The target is nitrogen regulation protein NR(I) from Alcaligenaceae, possibly a single domain of it: MTKILIVDDEPLIAELLQDRLEAEGFEVVTQHNGLDALQTMLTLRPDLVISDLMMPSMGGVPMLTAMQENAYLADTPVILMSGRPEDDVPQDCRNYKAFLRKPMKLDDVVETVQRVTAGG

The starting design is a helical minibinder of 68 residues: RVPEVLDLMKRASTPEEVRRALRDEARVQAALRAKFHAGELTEKEVDEAFELHVAMQQFRELLARLLQ

The site on the target has a hydrophobic stretch, including Leu12, Ile13, Leu16, Met104 and Leu106. Around it lie acidic residues such as Asp8, Glu10, Glu15 and Asp52, and the basic Lys102 and Lys105. The binder meets this surface with its second and third helices. All structures here are computed, and each verdict on binding is a prediction drawn from a modeled interface, not a measurement.

What does Arg33Tyr + Phe36Asn, both in the second helix, do to the starting design?

Prediction: It makes a far poorer predicted binder. Originally, binder Arg33 forms a salt bridge with target Glu15, while Phe36 covers target Leu12, Glu15, Leu16 and Asp19. The variant cannot be placed reliably, but giving up both a charge pair and a broad hydrophobic ring is a plausible cost.

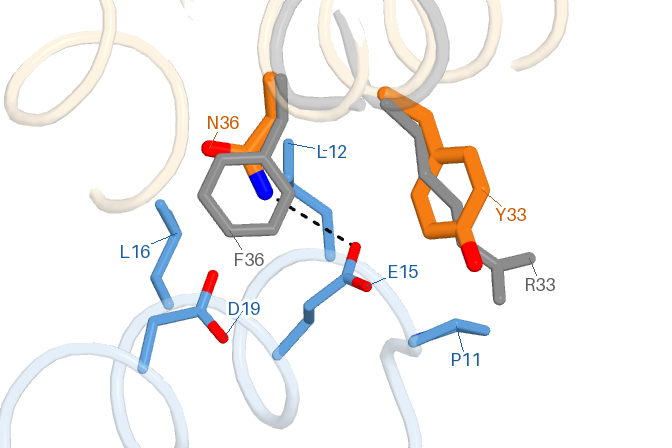
Phe36Asn and Arg33Tyr, with old side chains gray, new ones orange, and target Pro11, Leu12, Glu15, Leu16 and Asp19 blue. In every panel, a dashed line is a polar contact in that particular model; the text follows the consensus of the predictions, so the two can differ.

How does the starting design respond to Leu32Met + Ala49Ile?

Prediction: The result is a poorer predicted binder, so the start remains the running best. Binder Leu32 only grazes target Leu12, and Ala49 rests against it. Isoleucine may crowd that spot, though there is no dependable model of the new complex to check.

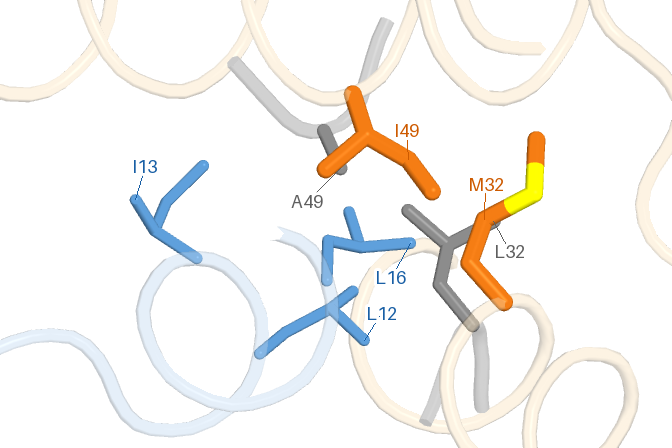
Ala49Ile and Leu32Met beside target Leu12, Ile13 and Leu16.

What about Gln29Asp + Gln57Phe + Gln58Met?

Prediction: This design is a far poorer predicted binder and is dropped. Binder Gln57 had hydrogen-bonded to target Asp9, Asp52 and the Met54 backbone, which a phenylalanine side chain cannot do. Gln29 lay against target Glu10, where aspartate could be repelled, and Gln58 just brushed target Gly83. The new contacts are uncertain.

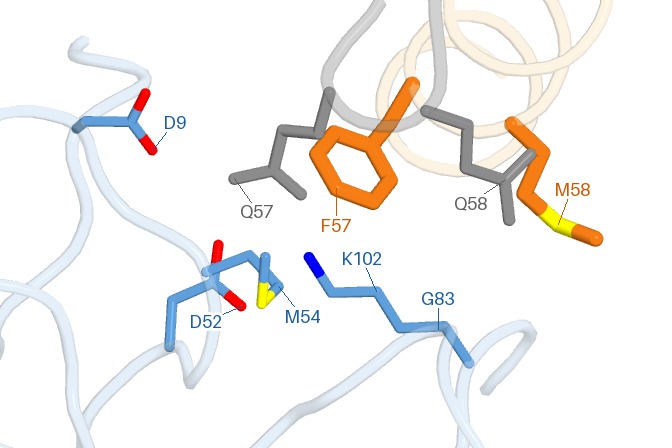
Gln57Phe and Gln58Met with target Asp9, Asp52, Met54 and Gly83.

What follows from Met9His + Leu32Met + Arg33His?

Prediction: A far better predicted binder emerges and becomes the running best. His33 keeps contact with target Pro11 and Leu12, and replaces the Glu15 salt bridge with a hydrogen bond and close packing. Binder His9 has no lasting contact, and Met32 only skims target Leu12. Elsewhere, binder Glu51 and Val54 reach target Pro103, binder His53 meets target Lys102, and binder Glu25 no longer sits near the like-charged target Glu10. The fit seems snugger overall, but no single change can take the credit.

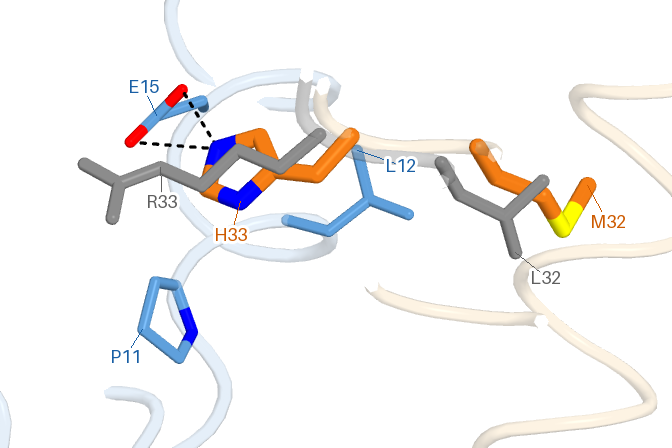
Arg33His and Leu32Met next to target Pro11, Leu12 and Glu15.

With those changes carried forward, how does Arg11Asp + His53Asp fare?

Prediction: It is a better predicted binder, and both changes stay. Binder position 11 is in a loop without steady target contact. In the third helix, Asp53 still touches target Ile13 and turns histidine's hydrogen bond to target Lys102 into a salt bridge. That pairing may outweigh the nearby negative charge of target Glu10 and the loss of binder Gln57's hydrogen bonds to target Asp52, Met54 and Lys102.

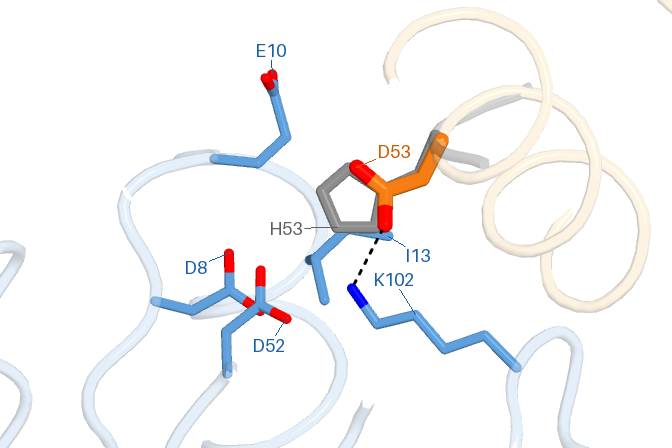
His53Asp among target Asp8, Glu10, Ile13, Asp52 and Lys102.

Where does Leu8Lys + Gln29Arg + Phe36Leu lead?

Prediction: Predicted binding is about the same, and the running best stands. Arg29 makes a salt bridge to target Glu10 in place of a hydrogen bond. Leu36 holds target Leu12 and Leu16 but no longer reaches Glu15 or Asp19, while binder Lys8 stays off the interface. A gain and a loss may be canceling.

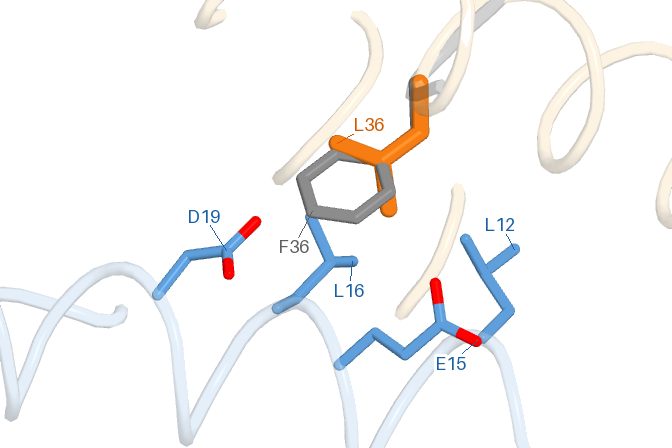
Phe36Leu facing target Leu12, Glu15, Leu16 and Asp19.

What happens with Gln29Tyr + His33Lys?

Prediction: The pair gives a far poorer predicted binder and is set aside. Tyr29 retains a hydrogen bond to target Glu10 and adds one to the Leu12 backbone. Lys33, however, scarcely reaches target Pro11, Leu12 and Glu15, where histidine sat closely. That loss is a likely cause, suggesting that positive charge alone is not enough here.

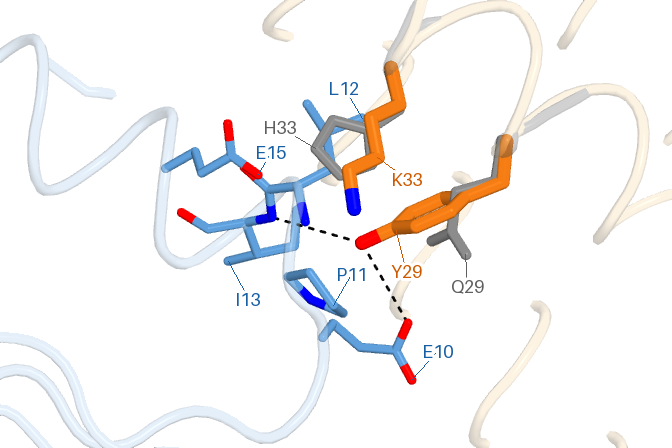
Gln29Tyr and His33Lys near target Glu10, Pro11, Leu12 and Glu15.

How does Asp7Glu + His33Arg + Leu67Glu compare?

Prediction: It is roughly level as a predicted binder and is not adopted. Binder positions 7 and 67 make no persistent contact. Arg33 lies against target Pro11 and Leu12 and restores the Glu15 salt bridge. Arginine and histidine both seem to suit this spot, a reason not to credit the earlier large gain to histidine alone.

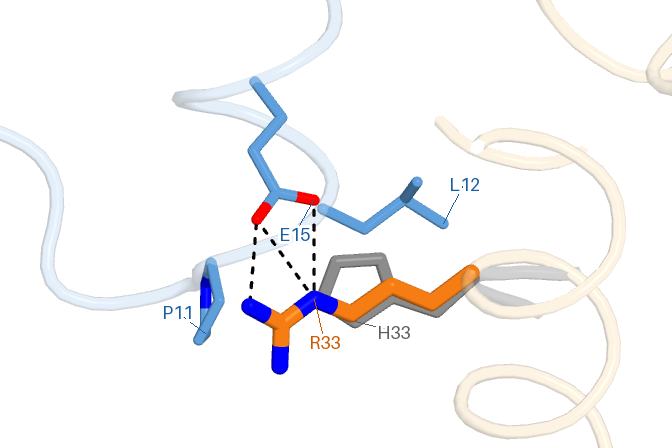
His33Arg alongside target Pro11, Leu12 and Glu15.

What is the effect of Arg1Pro + Met32Leu + Asp47Leu?

Prediction: This is a better predicted binder and the new running best. Binder Asp47 had touched target Lys105, whereas Leu47 settles on target Pro103 and Met104, nonpolar partners that suit leucine. Binder Pro1 has no stable contact, and the restored Leu32 remains marginal. Binder Gln29 also shifts from target Glu10 to Leu12, and Phe50 trades target Leu17 for Lys102. Leu47 offers the most direct explanation, although it is not tested alone.

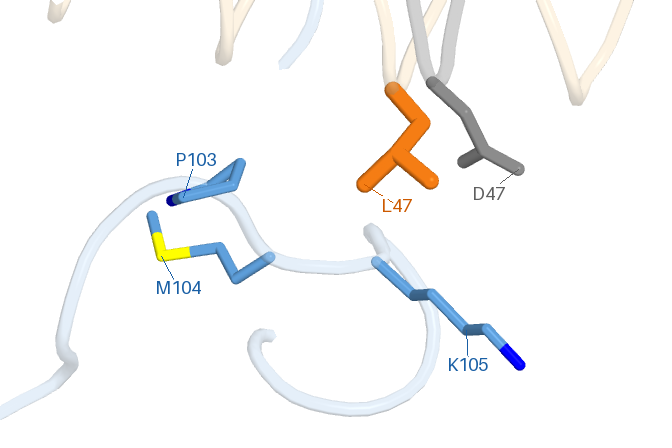
Asp47Leu with target Pro103, Met104 and Lys105.

Building on that design, what does Asp53Asn + Gln57Met + Glu61Lys bring?

Prediction: It yields a far poorer predicted binder and is discarded. Asn53 reduces the salt bridge with target Lys102 to a hydrogen bond. Lys61 puts a positive charge beside target Arg84, formerly Glu61's salt-bridge partner, and Met57 nearly loses touch with target Met54. The lost charge pairs probably matter more than relieving repulsion between binder Asp53 and the target's acids.

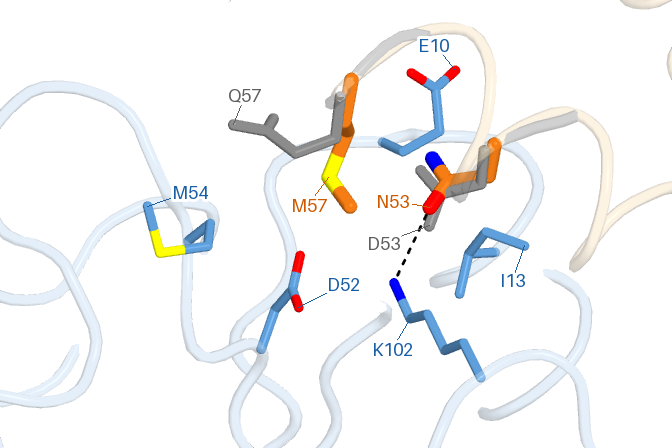
Asp53Asn and Gln57Met amid target Glu10, Ile13, Asp52, Met54 and Lys102.

How does Gln29Lys + Leu41Ile + Glu51Thr turn out?

Prediction: The variant is a far poorer predicted binder and is not kept. In the running best, Gln29 touches target Leu12, loop residue Leu41 grazes target Leu16, and Glu51 rests on target Pro103. No reliable placement emerges, and these modest contacts do not explain so large a drop.

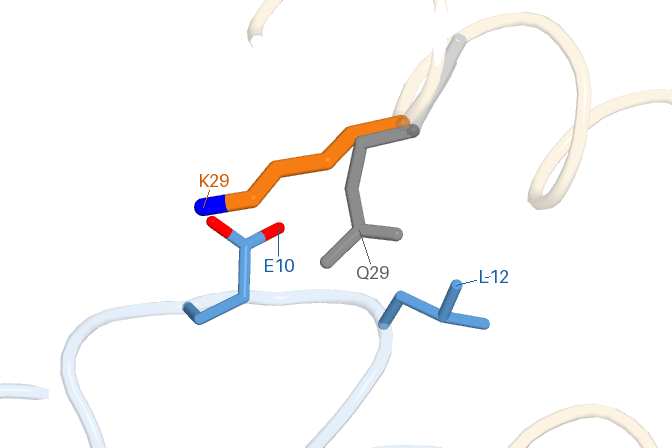
Gln29Lys, laid onto the earlier design's pose, with target Glu10 and Leu12.

What comes of Phe36Arg + Ala49Leu + Asp53Glu?

Prediction: A far poorer predicted binder results, leaving the running best in place. Its binding geometry is uncertain. Arg36 would bring charge onto target Leu12 and Leu16, Leu49 would add bulk against Leu12, and Glu53 would lengthen the side chain paired with target Lys102. Any of these could disturb the fit.

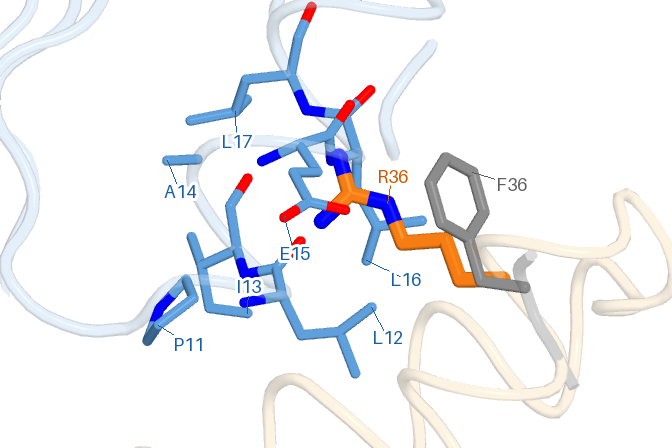
Phe36Arg, superimposed on the earlier design's pose, near target Leu12, Glu15 and Leu16.

What if the changes are Phe36Trp + Phe50Leu?

Prediction: The design is a far poorer predicted binder and goes no further. Binder Phe50 had nestled among target Ile13, Lys102, Pro103, Met104 and Leu106. Leucine may underfill that space, or tryptophan may be too large over target Leu12 and Leu16. Without a trustworthy model of the complex, both remain guesses.

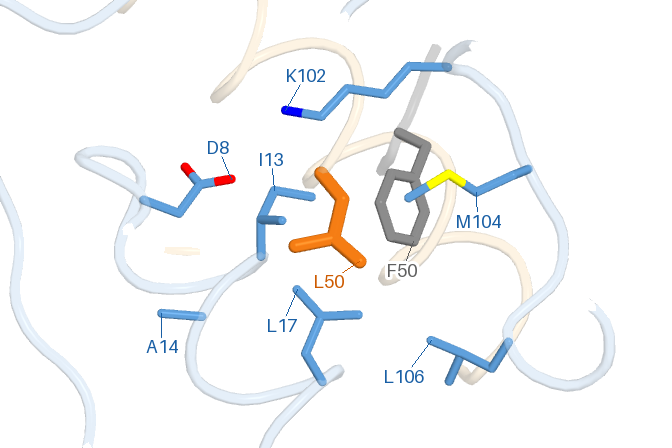
Phe50Leu, overlaid on the earlier design's pose, among target Ile13, Leu17, Lys102, Met104 and Leu106.

How is the running best affected by His33Phe + Phe50Trp?

Prediction: It becomes a far poorer predicted binder, so neither change stays. Phe33 covers the same target residues as histidine but cannot hydrogen-bond to Glu15. Trp50 reaches target Leu17 and loses Leu106, while binder Leu47 leaves target Pro103. The missing hydrogen bond, the bulkier ring or both may be responsible.

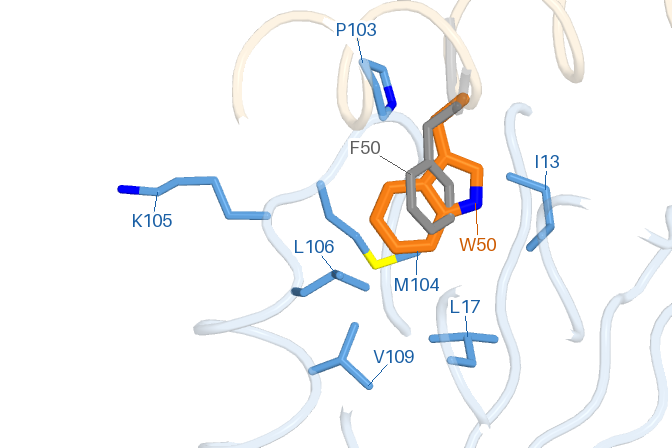
Phe50Trp with target Ile13, Leu17, Pro103, Met104 and Leu106.

What does Phe36Met + Leu47Lys do?

Prediction: It produces a far poorer predicted binder and is rejected. Met36 touches the same target residues as phenylalanine, but Lys47 leaves target Pro103 and Met104 and finds no steady partner. Losing that nonpolar contact is a plausible cause, although methionine may also pack less well than a ring.

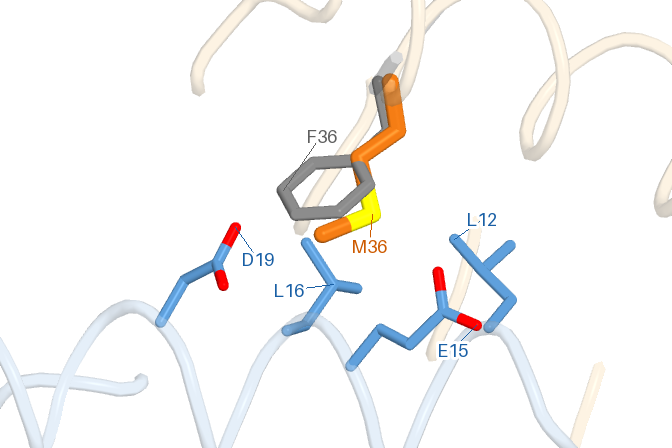
Phe36Met opposite target Leu12, Glu15, Leu16 and Asp19.

How does His33Arg + Phe36Leu + Phe50Tyr fare?

Prediction: This design is a far poorer predicted binder, and the running best holds. Arg33 forms a salt bridge with target Glu15, Leu36 loses target Asp19, and Tyr50 loses target Leu106. The first two changes each appeared in a design with little predicted effect, so suspicion falls on tyrosine's hydroxyl in a largely nonpolar space, though the combination could also matter.

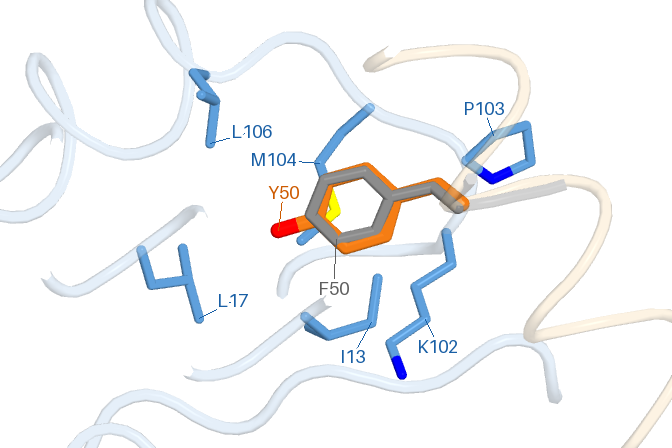
Phe50Tyr beside target Ile13, Lys102, Pro103, Met104 and Leu106.

The overall best, a far better predicted binder than the start, carries Arg1Pro + Met9His + Arg11Asp + Arg33His + Asp47Leu + His53Asp: PVPEVLDLHKDASTPEEVRRALRDEARVQAALHAKFHAGELTEKEVLEAFELDVAMQQFRELLARLLQ

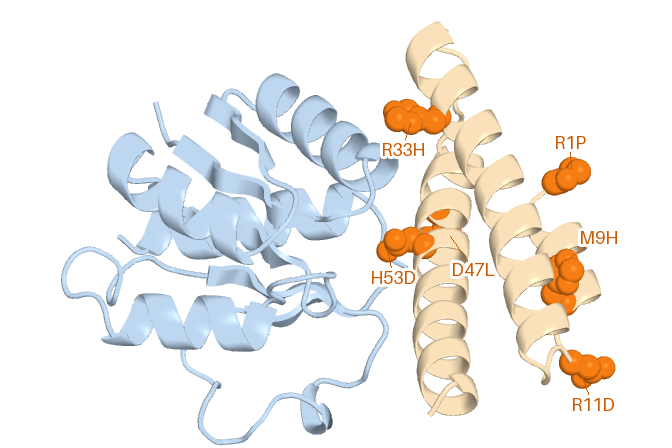
The whole final complex, with the target pale blue, the binder pale orange and side chains that differ from the start as orange spheres.

For this target, the predictions favor a hydrophobic center on the binder: Phe50 against target Ile13, Met104 and Leu106, Phe36 over target Leu12 and Leu16, and Leu47 on target Pro103 and Met104. Leucine at binder position 36 is tolerated in one combination, and position 49 appears best left small.

Around that center, they favor matched polar partners: histidine or arginine at binder position 33 for target Glu15, Asp53 for target Lys102, and Glu61 for target Arg84. They argue against replacing Phe50, placing positive charge at binder positions 36, 47 or 61, and losing position 33's polar link to target Glu15. Because every design combines changes, each of these preferences remains an inference.